Nanobody substitutions against an archaeal tRNA sulfurtransferase

The surface covered by the nanobody stretches from one face of a helix across to a strand near the target's C-terminus, mixing charged side chains with hydrophobic ones. The target is a probable tRNA sulfurtransferase from archaea, possibly a single domain of it. Every structure and binding effect described here comes from computation, and none is an experimental finding.

Target sequence: MGAQPKLVGLLSGGVDSPVACWLVMKRGCPVTPIYFDNTPFTDETTTERALETAKALFEWAAGFPHIIYVVPHGGNLQIFREKCPEALTCILCKRMMYRVAERIAEREEAEGIVTGESIGEQASQTLQNLRVLDAAVNKCPVHRPLIGFNKQETVDLAKKIGTYEVSIRKAKSCTAVPAKPATRARLKDVEAAEKNLDVEKMVKETLEKTEILEL

Starting nanobody: QVQLQESGGGLVQPGGSLRLSCSASGSISRMAVMGWYRQALGKQRELVANITSRVITNYIDSVKGRFTISRDNAKNMVYLQMNSLKPEDTAVYFCNALGPKIVGNEERDEYWGQGTQVTVSS

A model of the two together, with the target as the first chain:
Amino acid sequence: MGAQPKLVGLLSGGVDSPVACWLVMKRGCPVTPIYFDNTPFTDETTTERALETAKALFEWAAGFPHIIYVVPHGGNLQIFREKCPEALTCILCKRMMYRVAERIAEREEAEGIVTGESIGEQASQTLQNLRVLDAAVNKCPVHRPLIGFNKQETVDLAKKIGTYEVSIRKAKSCTAVPAKPATRARLKDVEAAEKNLDVEKMVKETLEKTEILEL
Amino acid sequence: QVQLQESGGGLVQPGGSLRLSCSASGSISRMAVMGWYRQALGKQRELVANITSRVITNYIDSVKGRFTISRDNAKNMVYLQMNSLKPEDTAVYFCNALGPKIVGNEERDEYWGQGTQVTVSS
């Protein structure tokens, strides 16, 4: 009778991420959601939607704690915009999210990170970019239950689980997204951009300000 | 450092309404959770409703649809609107405030009011 395998999940309040989390939860694995608060590039509408999405998702979460980590990530985005090539902003953003999620997974004794990424849905979700994202972490795998799903399949599941109506509420989109995001980033170029940064300090400072909410 | 004072309790007939107020002596904008608990005679204190700083609300099943919690950070007030009251809602109602839980500092300040009596008499 060992502990159930535990995961952390990146939750944005969009349609995909709660469905990705649910797919592993229905296998009996607890998932602790992590929301990355990009204020001031987003606002309170974004946070409210994400927290309501988590609350809806937790209606399926019998038998494990209903907590969410709220990570103050906007300062990291500001640093990326000031010190790094603009086209790489979303990749650097997601790599930092993975690094922080890995640290949260470690403290939660979780065995992996769940994301809602699928092929080609967003600029950071090309296969080449996904490899670059994965290279940011090395202590636990990134699981993408929706990698091969089309939009309608994901929407149908979101409706089934009760998160769709929350996910379609209006919320401010991240204003840090560049006009021409990189779709074929090279790891060398991303690592070179990160040389201008103290990544480990950024991760530590971000984690130390992270709030744990009970929903 | 933060003092909570409840008001608005009283005697009411079944089906009636009351509005409880909780006044804080300091800013509640940094309180991660504000809540109402109740304790009936001879029973343990139980959560009734809470509301986070991000305005996410939670209710126990027995009060859903009848009670509404709200907070006004500018006035340092938390409210519990209690409709369709039943005799089993009879209890002392306590206001509670709970500070944030932060990864780098997970100790939370917790504050309680003195309580206000609600009696629903048939």
């Amino acid at each position: 009778m060992g502990a159930q395998p535990k995961l952390v999940g990146l939750l944005s309040g969009g349609v995909d991420s709660p469905v990705a989390c649910w797919l592993v939860m229905k296998r009996g694995c607890p998932v602790t959601p992590i929301y990355f608060d990009n204020t001031p590039f987003t606002d309170e509408t974004t946070t409210e939607r994400a927290l309501e999405t988590a609350k809806a998702l937790f209606e399926w979460a019998a038998g494990f704690p209903h907590i969410i980590y709220v990570v103050p990530h906007g300062g990291n985005l500001q640093i990326f915009r000031e010190k790094c090539p603009e086209a790489l902003t979303c990749i650097l953003c997601k790599r930092m999210m993975y690094r922080v999620a890995e640290r949260i997974a470690e403290r939660e004794e979780a065995e992996g990170i769940v994301t809602g990424e699928s092929i080609g849905e967003q600029a950071s979700q090309t296969l080449q970019n996904l490899r670059v994202l994965d290279a940011a972490v090395n202590k636990c795998p990134v699981h993408r239950p929706l990698i091969g799903f089309n939009k309608q399949e994901t929407v149908d599941l979101a409706k089934k689980i009760g998160t769709y109506e929350v996910s379609i509420r209006k919320a401010k989109s991240c204003t840090a997204v560049p006009a021409k995001p990189a779709t074929r980033a090279r790891l060398k170029d991303v690592e070179a951009a990160e040389k201008n940064l103290d990544v480990e300090k950024m991760v530590k400072e971000t984690l130390e300000k992270t709030e744990i909410l009970e929903l | 450092q933060v003092q909570l004072q409840e008001s608005g309790g009283g005697l009411v007939q079944p089906g009636g309404s009351l509005r409880l107020s909780c006044s804080a002596s300091g800013s509640i904008s940094r309180m991660a959770v504000m809540g109402w608990y109740r304790q009936a005679l001879g029973k343990q204190r139980e959560l009734v409703a809470n509301i986070t700083s991000r305005v996410i609300t939670n209710y126990i099943d027995s009060v859903k649809g009848r009670f509404t919690i709200s907070r006004d950070n500018a006035k340092n007030m938390v409210y519990l609107q209690m409709n369709s009251l039943k005799p089993e809602d009879t209890a002392v109602y306590f206001c509670n405030a709970l500070g944030p839980k932060i990864v780098g500092n997970e100790e939370r300040d917790e504050y309680w009011g003195q309580g206000t009596q609600v009696t629903v008499s048939s």

Residues are numbered sequentially along each chain, without an antibody numbering scheme. At the start, the binder's CDR2 loop lies against the target helix bearing Thr47, Leu51, Glu52 and Lys55, while CDR3 runs along target residues 209 to 214. Each design applies substitutions to the working design, the best so far, and is compared with it. The starting nanobody is the first working design.

1. What follows from Lys101→Glu and Ile102→Thr in CDR3? Result: The design is predicted to bind far worse and is dropped. Binder Lys101 originally forms a backbone hydrogen bond with target Ile212, and binder Ile102 rests on target Lys209, Thr210 and Glu211. The variant has no reliable pose, so its contacts cannot be read. A new negative charge near target Glu214 is a possible cause.

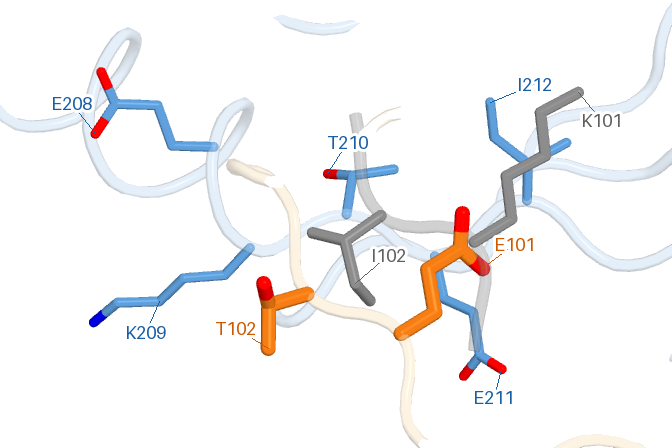
Lys101→Glu and Ile102→Thr are overlaid on the earlier pose beside target Glu208 to Ile212, with old side chains gray, new ones orange and target residues blue. These views use one predicted model apiece and draw its polar contacts as dashes; the discussion ignores those that don't recur across predictions.

2. How do Gly104→His and Glu106→Leu in CDR3 fare? Result: The pair underperforms in silico and is not kept. Leucine cannot reproduce the salt bridge from binder Glu106 to target Arg107, and only grazes that arginine and Ile212. Binder Gly104 lightly touches target Leu207 and Glu208, whereas histidine brushes Arg107. Binder Val103 also leaves target Leu207. These losses apparently outweigh a new bridge from binder Lys101 to target Glu214.

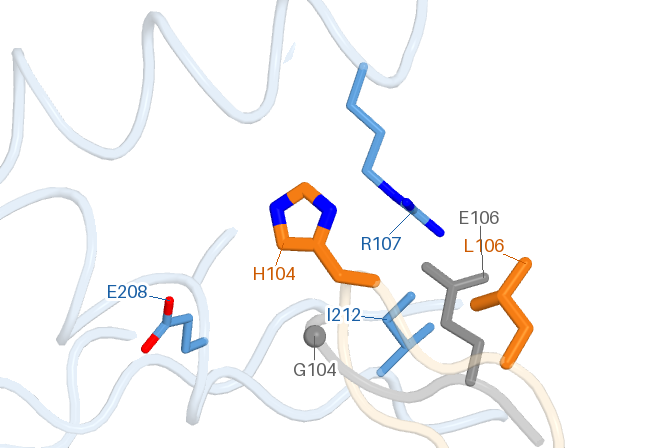
Gly104→His and Glu106→Leu are shown with target Arg107, Glu208 and Ile212.

3. What is the effect of Lys101→Gln with Glu106→Asp in CDR3? Result: The calculation disfavors them, so the working design stands. Glutamine retains the backbone bond and packing with target Ile212. Aspartate keeps the charge of glutamate but makes no stable contact, probably because it is a methylene too short to reach target Arg107. The bridge from binder Arg108 to target Glu214 disappears too.

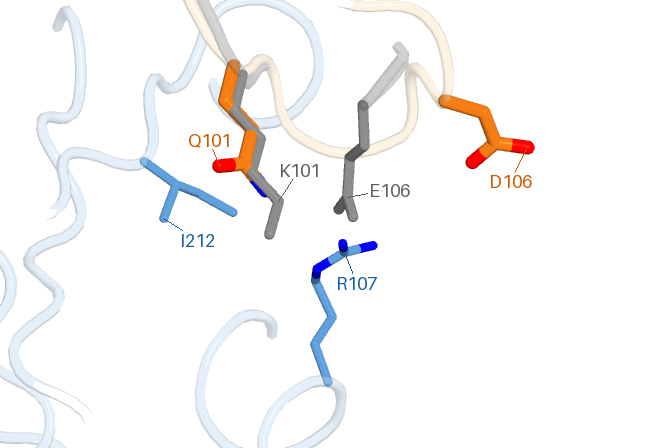
Lys101→Gln and Glu106→Asp appear with target Arg107 and Ile212.

4. How does CDR3 respond to Lys101→Arg and Ile102→Lys? Result: This combination is expected to reduce affinity and is set aside. Arginine preserves the contacts with target Ile212 and adds a salt bridge to Glu214. Lysine at 102, however, merely skims target Glu208, Thr210 and Glu211, where isoleucine sat firmly against Lys209 to Glu211. A long, flexible side chain may suit this spot less well than a compact, branched one.

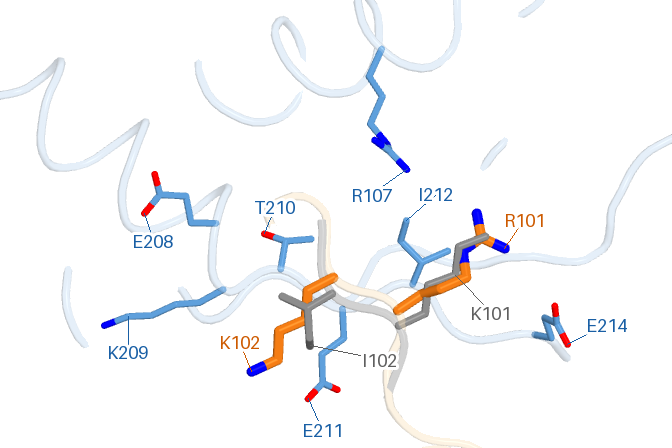
Lys101→Arg and Ile102→Lys are drawn with target Arg107, Glu208 to Ile212, and Glu214.

5. What happens with Arg54→Gln in CDR2 and Glu106→Asn in CDR3? Result: The design is inferior by the score and is not carried forward. Neutral side chains give up the salt bridges from binder Arg54 to target Glu211 and from binder Glu106 to target Arg107. The pose shifts: Gln54 meets target Lys55 and Leu215 instead of Thr47 and Leu51, binder Ile56 slips off target Leu51 and Glu52, and Asn106 finds no lasting partner. The charge pairs may help position the binder.

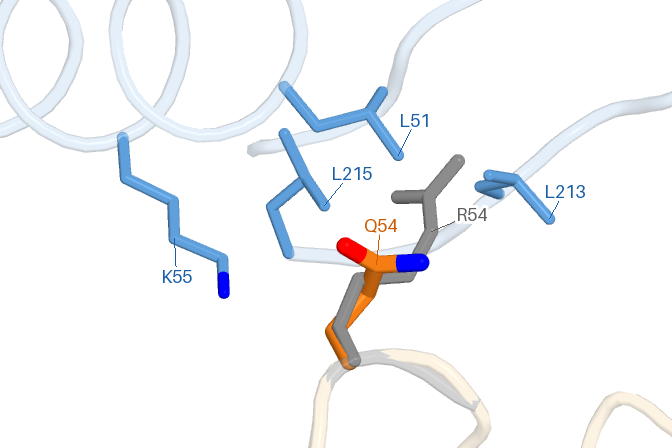
Arg54→Gln is shown with target Leu51, Lys55, Leu213 and Leu215, the old binder overlaid on the new pose.

6. What do Gly104→Glu and Arg108→Tyr do in CDR3? Result: They are strongly disfavored by the calculation and are discarded. Tyrosine cannot supply the salt bridge that binder Arg108 makes to target Glu214, and glutamate puts a negative charge where glycine lies close to target Glu208. Repulsion is plausible, but without a dependable pose the cause stays uncertain.

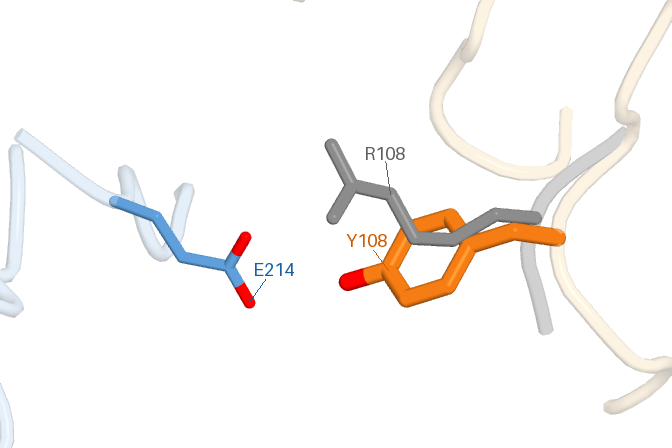
Arg108→Tyr is overlaid on the earlier pose next to target Glu214.

7. How do Thr52→Ile and Ser53→Ala in CDR2 compare? Result: The pair outperforms in silico and becomes the working design. Threonine only brushes target Glu214, whereas isoleucine settles on Leu213 and Leu215. Serine has no steady contact, while alanine lightly touches target Leu51 and Leu213. Nonpolar side chains plausibly suit this leucine patch, though neither substitution is tested alone. Binder Arg54 gains a bridge to target Glu44, and binder Val55 meets target Glu48 and Leu51. The gain comes despite lost contacts, including the bridge from binder Arg108 to target Glu214.

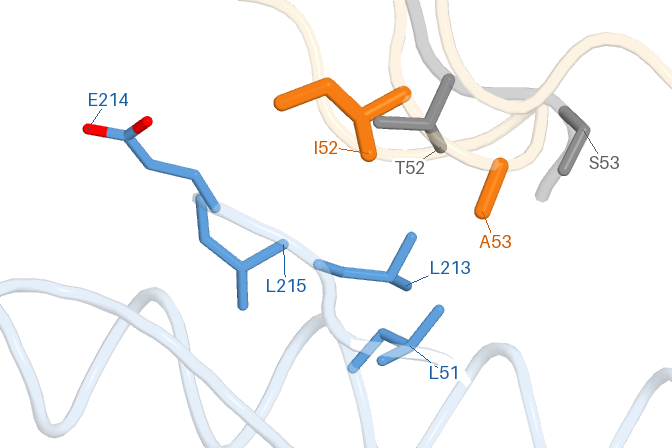
Thr52→Ile and Ser53→Ala are shown with target Leu51, Leu213, Glu214 and Leu215.

8. What comes of Met31→Asn in CDR1 with Ile102→Thr in CDR3? Result: The design is predicted to bind better and takes over as the working design. Methionine makes no stable contact, but asparagine hydrogen-bonds to target Glu211 and lies against Leu213. Threonine, branched like isoleucine, keeps the packing on target Lys209 to Glu211. Binder Ser29 also bonds to target Glu211, and binder Arg54 packs against target Glu44 and Glu48, although binder Ile52 leaves target Leu215. The new CDR1 bonds are a likely source of the gain. Threonine's presence here also casts suspicion on Glu101 in design 1.

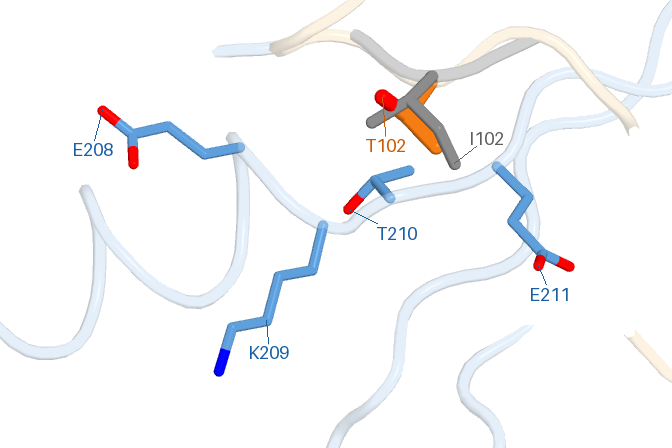
Ile102→Thr is drawn against target Glu208, Lys209, Thr210 and Glu211.

9. What is the outcome of Lys101→His and Val103→Ala in CDR3? Result: Affinity is expected to fall, and neither substitution is kept. Histidine maintains the backbone bond to target Ile212. Valine nestles among target Tyr69, Arg107, Leu207, Thr210 and Ile212, but alanine packs only on Leu207, despite keeping the backbone bond to Thr210 and adding one to Arg107. Binder Thr102 loses its packing as well. An underfilled pocket probably loosens the loop.

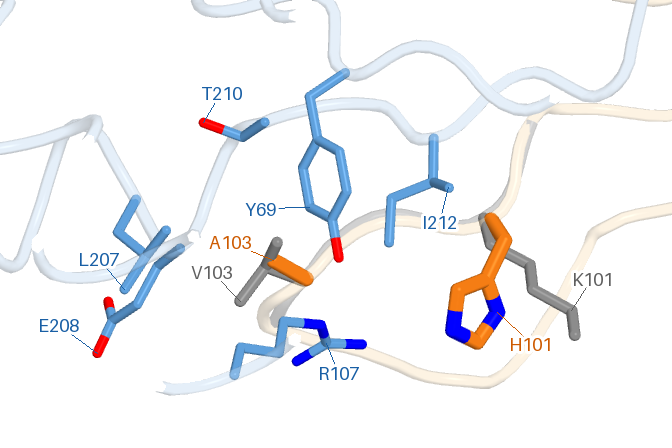
Val103→Ala and Lys101→His appear with target Tyr69, Arg107, Leu207, Thr210 and Ile212.

10. How do Ser29→Ile in CDR1 and Gly104→Asn in CDR3 perform? Result: They underperform in silico, leaving the working design unchanged. Isoleucine lacks the hydroxyl that serine offers target Glu211. Binder Gly104 by now has a backbone hydrogen bond to target Glu208, which asparagine trades for simple packing, and binder Thr102 comes away from target Lys209 to Glu211. New salt bridges from binder Arg30 and Lys101 to target Asp37 and Glu214, respectively, do not appear to compensate.

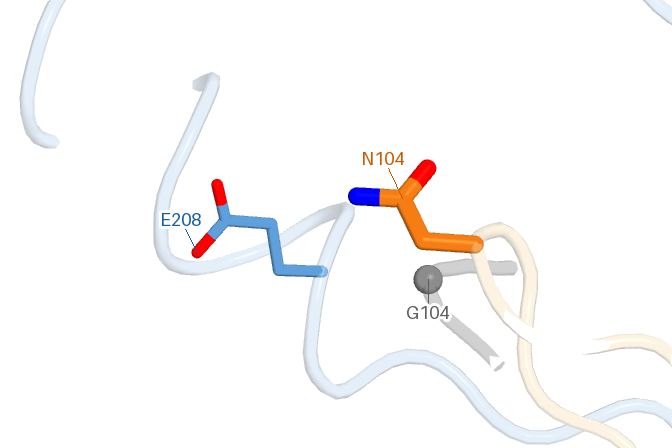
Gly104→Asn is shown beside target Glu208.

11. What about Ser29→Tyr in CDR1 and Arg54→Tyr in CDR2? Result: By the score the design is inferior, and it is dropped. Tyr29 scarcely reaches target Glu211 and loses serine's hydrogen bond. Tyr54 still lies against target Glu44 and Glu48 but cannot form arginine's salt bridges to them. The bond from binder framework Asn73 to target Glu44 also goes. This acidic patch seems to want charge as well as bulk.

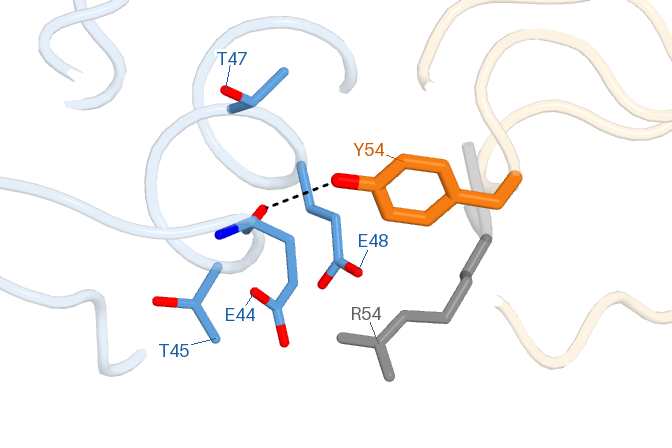
Arg54→Tyr is drawn with target Glu44, Thr45, Thr47 and Glu48.

12. What do Ala53→Glu and Arg54→Leu bring to CDR2? Result: They are expected to reduce affinity sharply and are not adopted. Where alanine lightly touches target Glu48 and Leu51, glutamate presses a like charge against Glu48. Leucine packs on Glu48 but forfeits the bridges to it and Glu44, and binder Asn73 again loses its bond. Adding repulsion while removing attraction would account for the size of the drop.

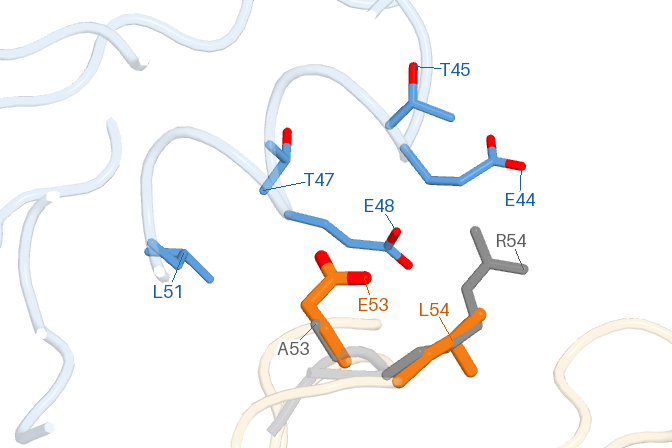
Ala53→Glu and Arg54→Leu are shown with target Glu44, Thr47, Glu48 and Leu51.

13. How does Asn31→Phe in CDR1 fare alongside Ala53→Ser in CDR2? Result: The calculation disfavors this design, so it is not retained. Phenylalanine spreads over target Thr47, Leu51, Val70, Glu211 and Leu213 but sacrifices asparagine's hydrogen bond to Glu211. Serine grazes target Glu48 and Leu51 much as alanine does. Binder Arg54 stops packing on target Glu44, and binder Thr102 on target Lys209. Broader hydrophobic contact does not seem to repay these losses.

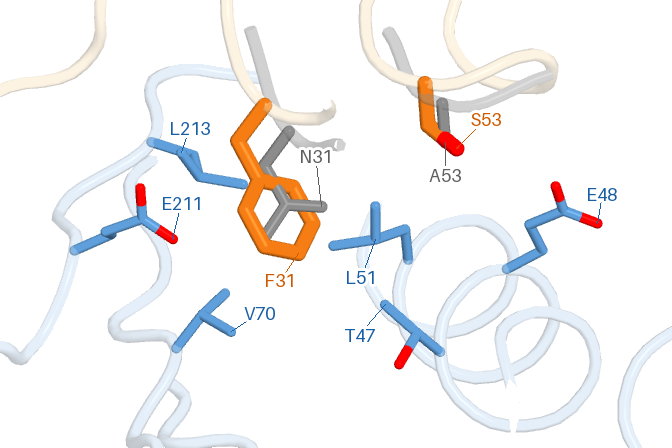
Asn31→Phe and Ala53→Ser appear with target Thr47, Glu48, Leu51, Val70, Glu211 and Leu213.

14. What follows from Lys101→Glu and Thr102→Pro in CDR3? Result: The design underperforms in silico by a wide margin and is discarded. Glutamate keeps the backbone bond to target Ile212, but proline only brushes Thr210, where threonine covers Lys209 to Glu211. Hydrogen bonds from binder Ser29 to target Glu211 and from binder Gly104 to target Glu208 vanish. Proline may distort the loop, while glutamate may be unwelcome beside an acidic strand, as in design 1.

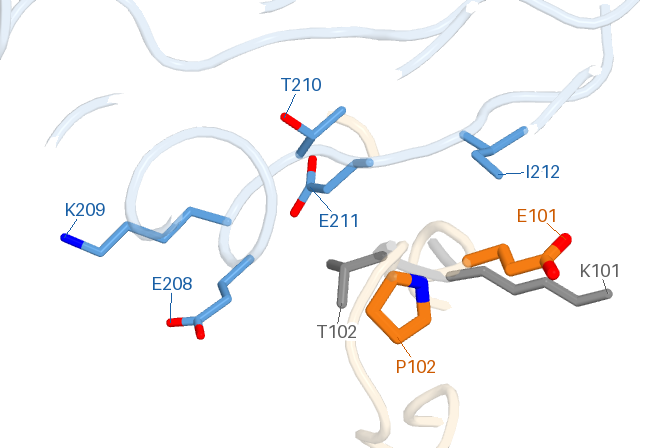
Thr102→Pro and Lys101→Glu are drawn along target Glu208 to Ile212.

15. What is the effect of Val55→Leu in CDR2 and Pro100→Lys in CDR3? Result: Predicted binding is much worse, and the working design stays. Leucine barely reaches target Glu48 and Glu52, against which valine fits closely. Lysine keeps proline's contact with target Glu211 but loses Leu213, and forms no salt bridge. Binder Arg54 stops packing on target Glu44 and binder Asn73 loses its bond there, while a few contacts appear elsewhere. Losing proline's rigidity may contribute, but the contacts do not fully explain so large a drop.

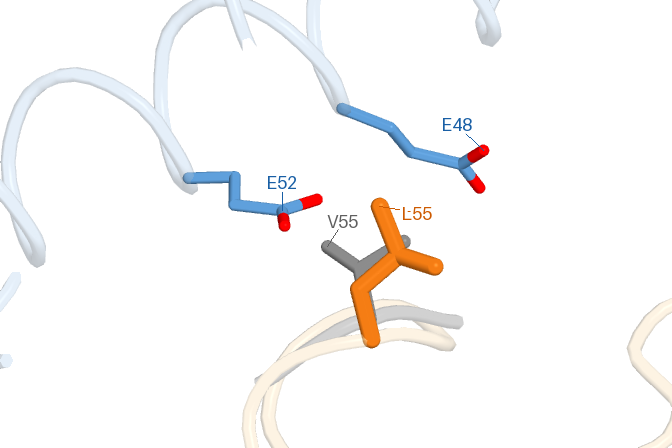
Val55→Leu is shown with target Glu48 and Glu52.

The best design overall is design 8, carrying Met31→Asn, Thr52→Ile, Ser53→Ala and Ile102→Thr. It is predicted to bind far better than the starting nanobody, and its interface is modelled with confidence.

Final nanobody: QVQLQESGGGLVQPGGSLRLSCSASGSISRNAVMGWYRQALGKQRELVANIIARVITNYIDSVKGRFTISRDNAKNMVYLQMNSLKPEDTAVYFCNALGPKTVGNEERDEYWGQGTQVTVSS

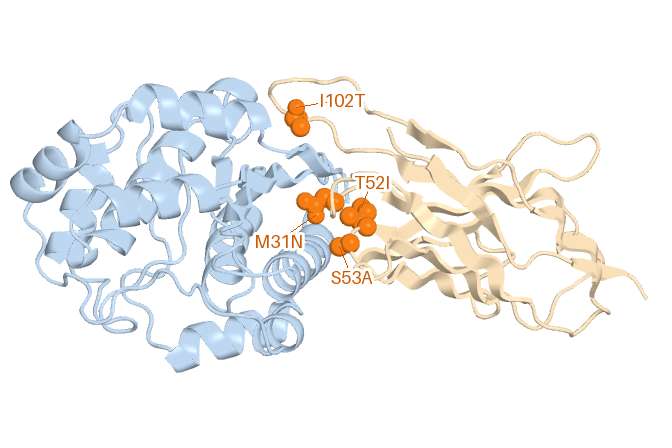
The whole final complex is shown with the target pale blue, the binder pale orange and the side chains that differ from the start as orange spheres.

What does this target want from a binder? Because every substitution comes paired with another, the preferences at single positions are inferences. Along the target's C-terminal segment, the predictions favor a CDR3 whose backbone bonds to Ile212, Thr210 and Glu208 through binder positions 101, 103 and 104. That loop does best with proline at 100, lysine at 101, a compact branched residue at 102, valine filling the pocket at 103, glycine at 104 and a glutamate at 106 long enough to reach target Arg107.

On the helix, the predictions favor binder Arg54 facing target Glu44 and Glu48, supported by binder Arg30 and Asn73, with binder Val55 and Ile56 packing alongside. Nonpolar residues at binder 52 and 53 suit the neighboring leucines, and small hydrogen-bond donors at binder 29 and 31 suit target Glu211.

The calculations discourage acidic residues at binder 53, 101 and 104, proline or lysine at 102, bulky replacements at 29 and 31, and removal of the charge at 54 or 106. An extra salt bridge or wider packing is not favored when it comes at the cost of these contacts.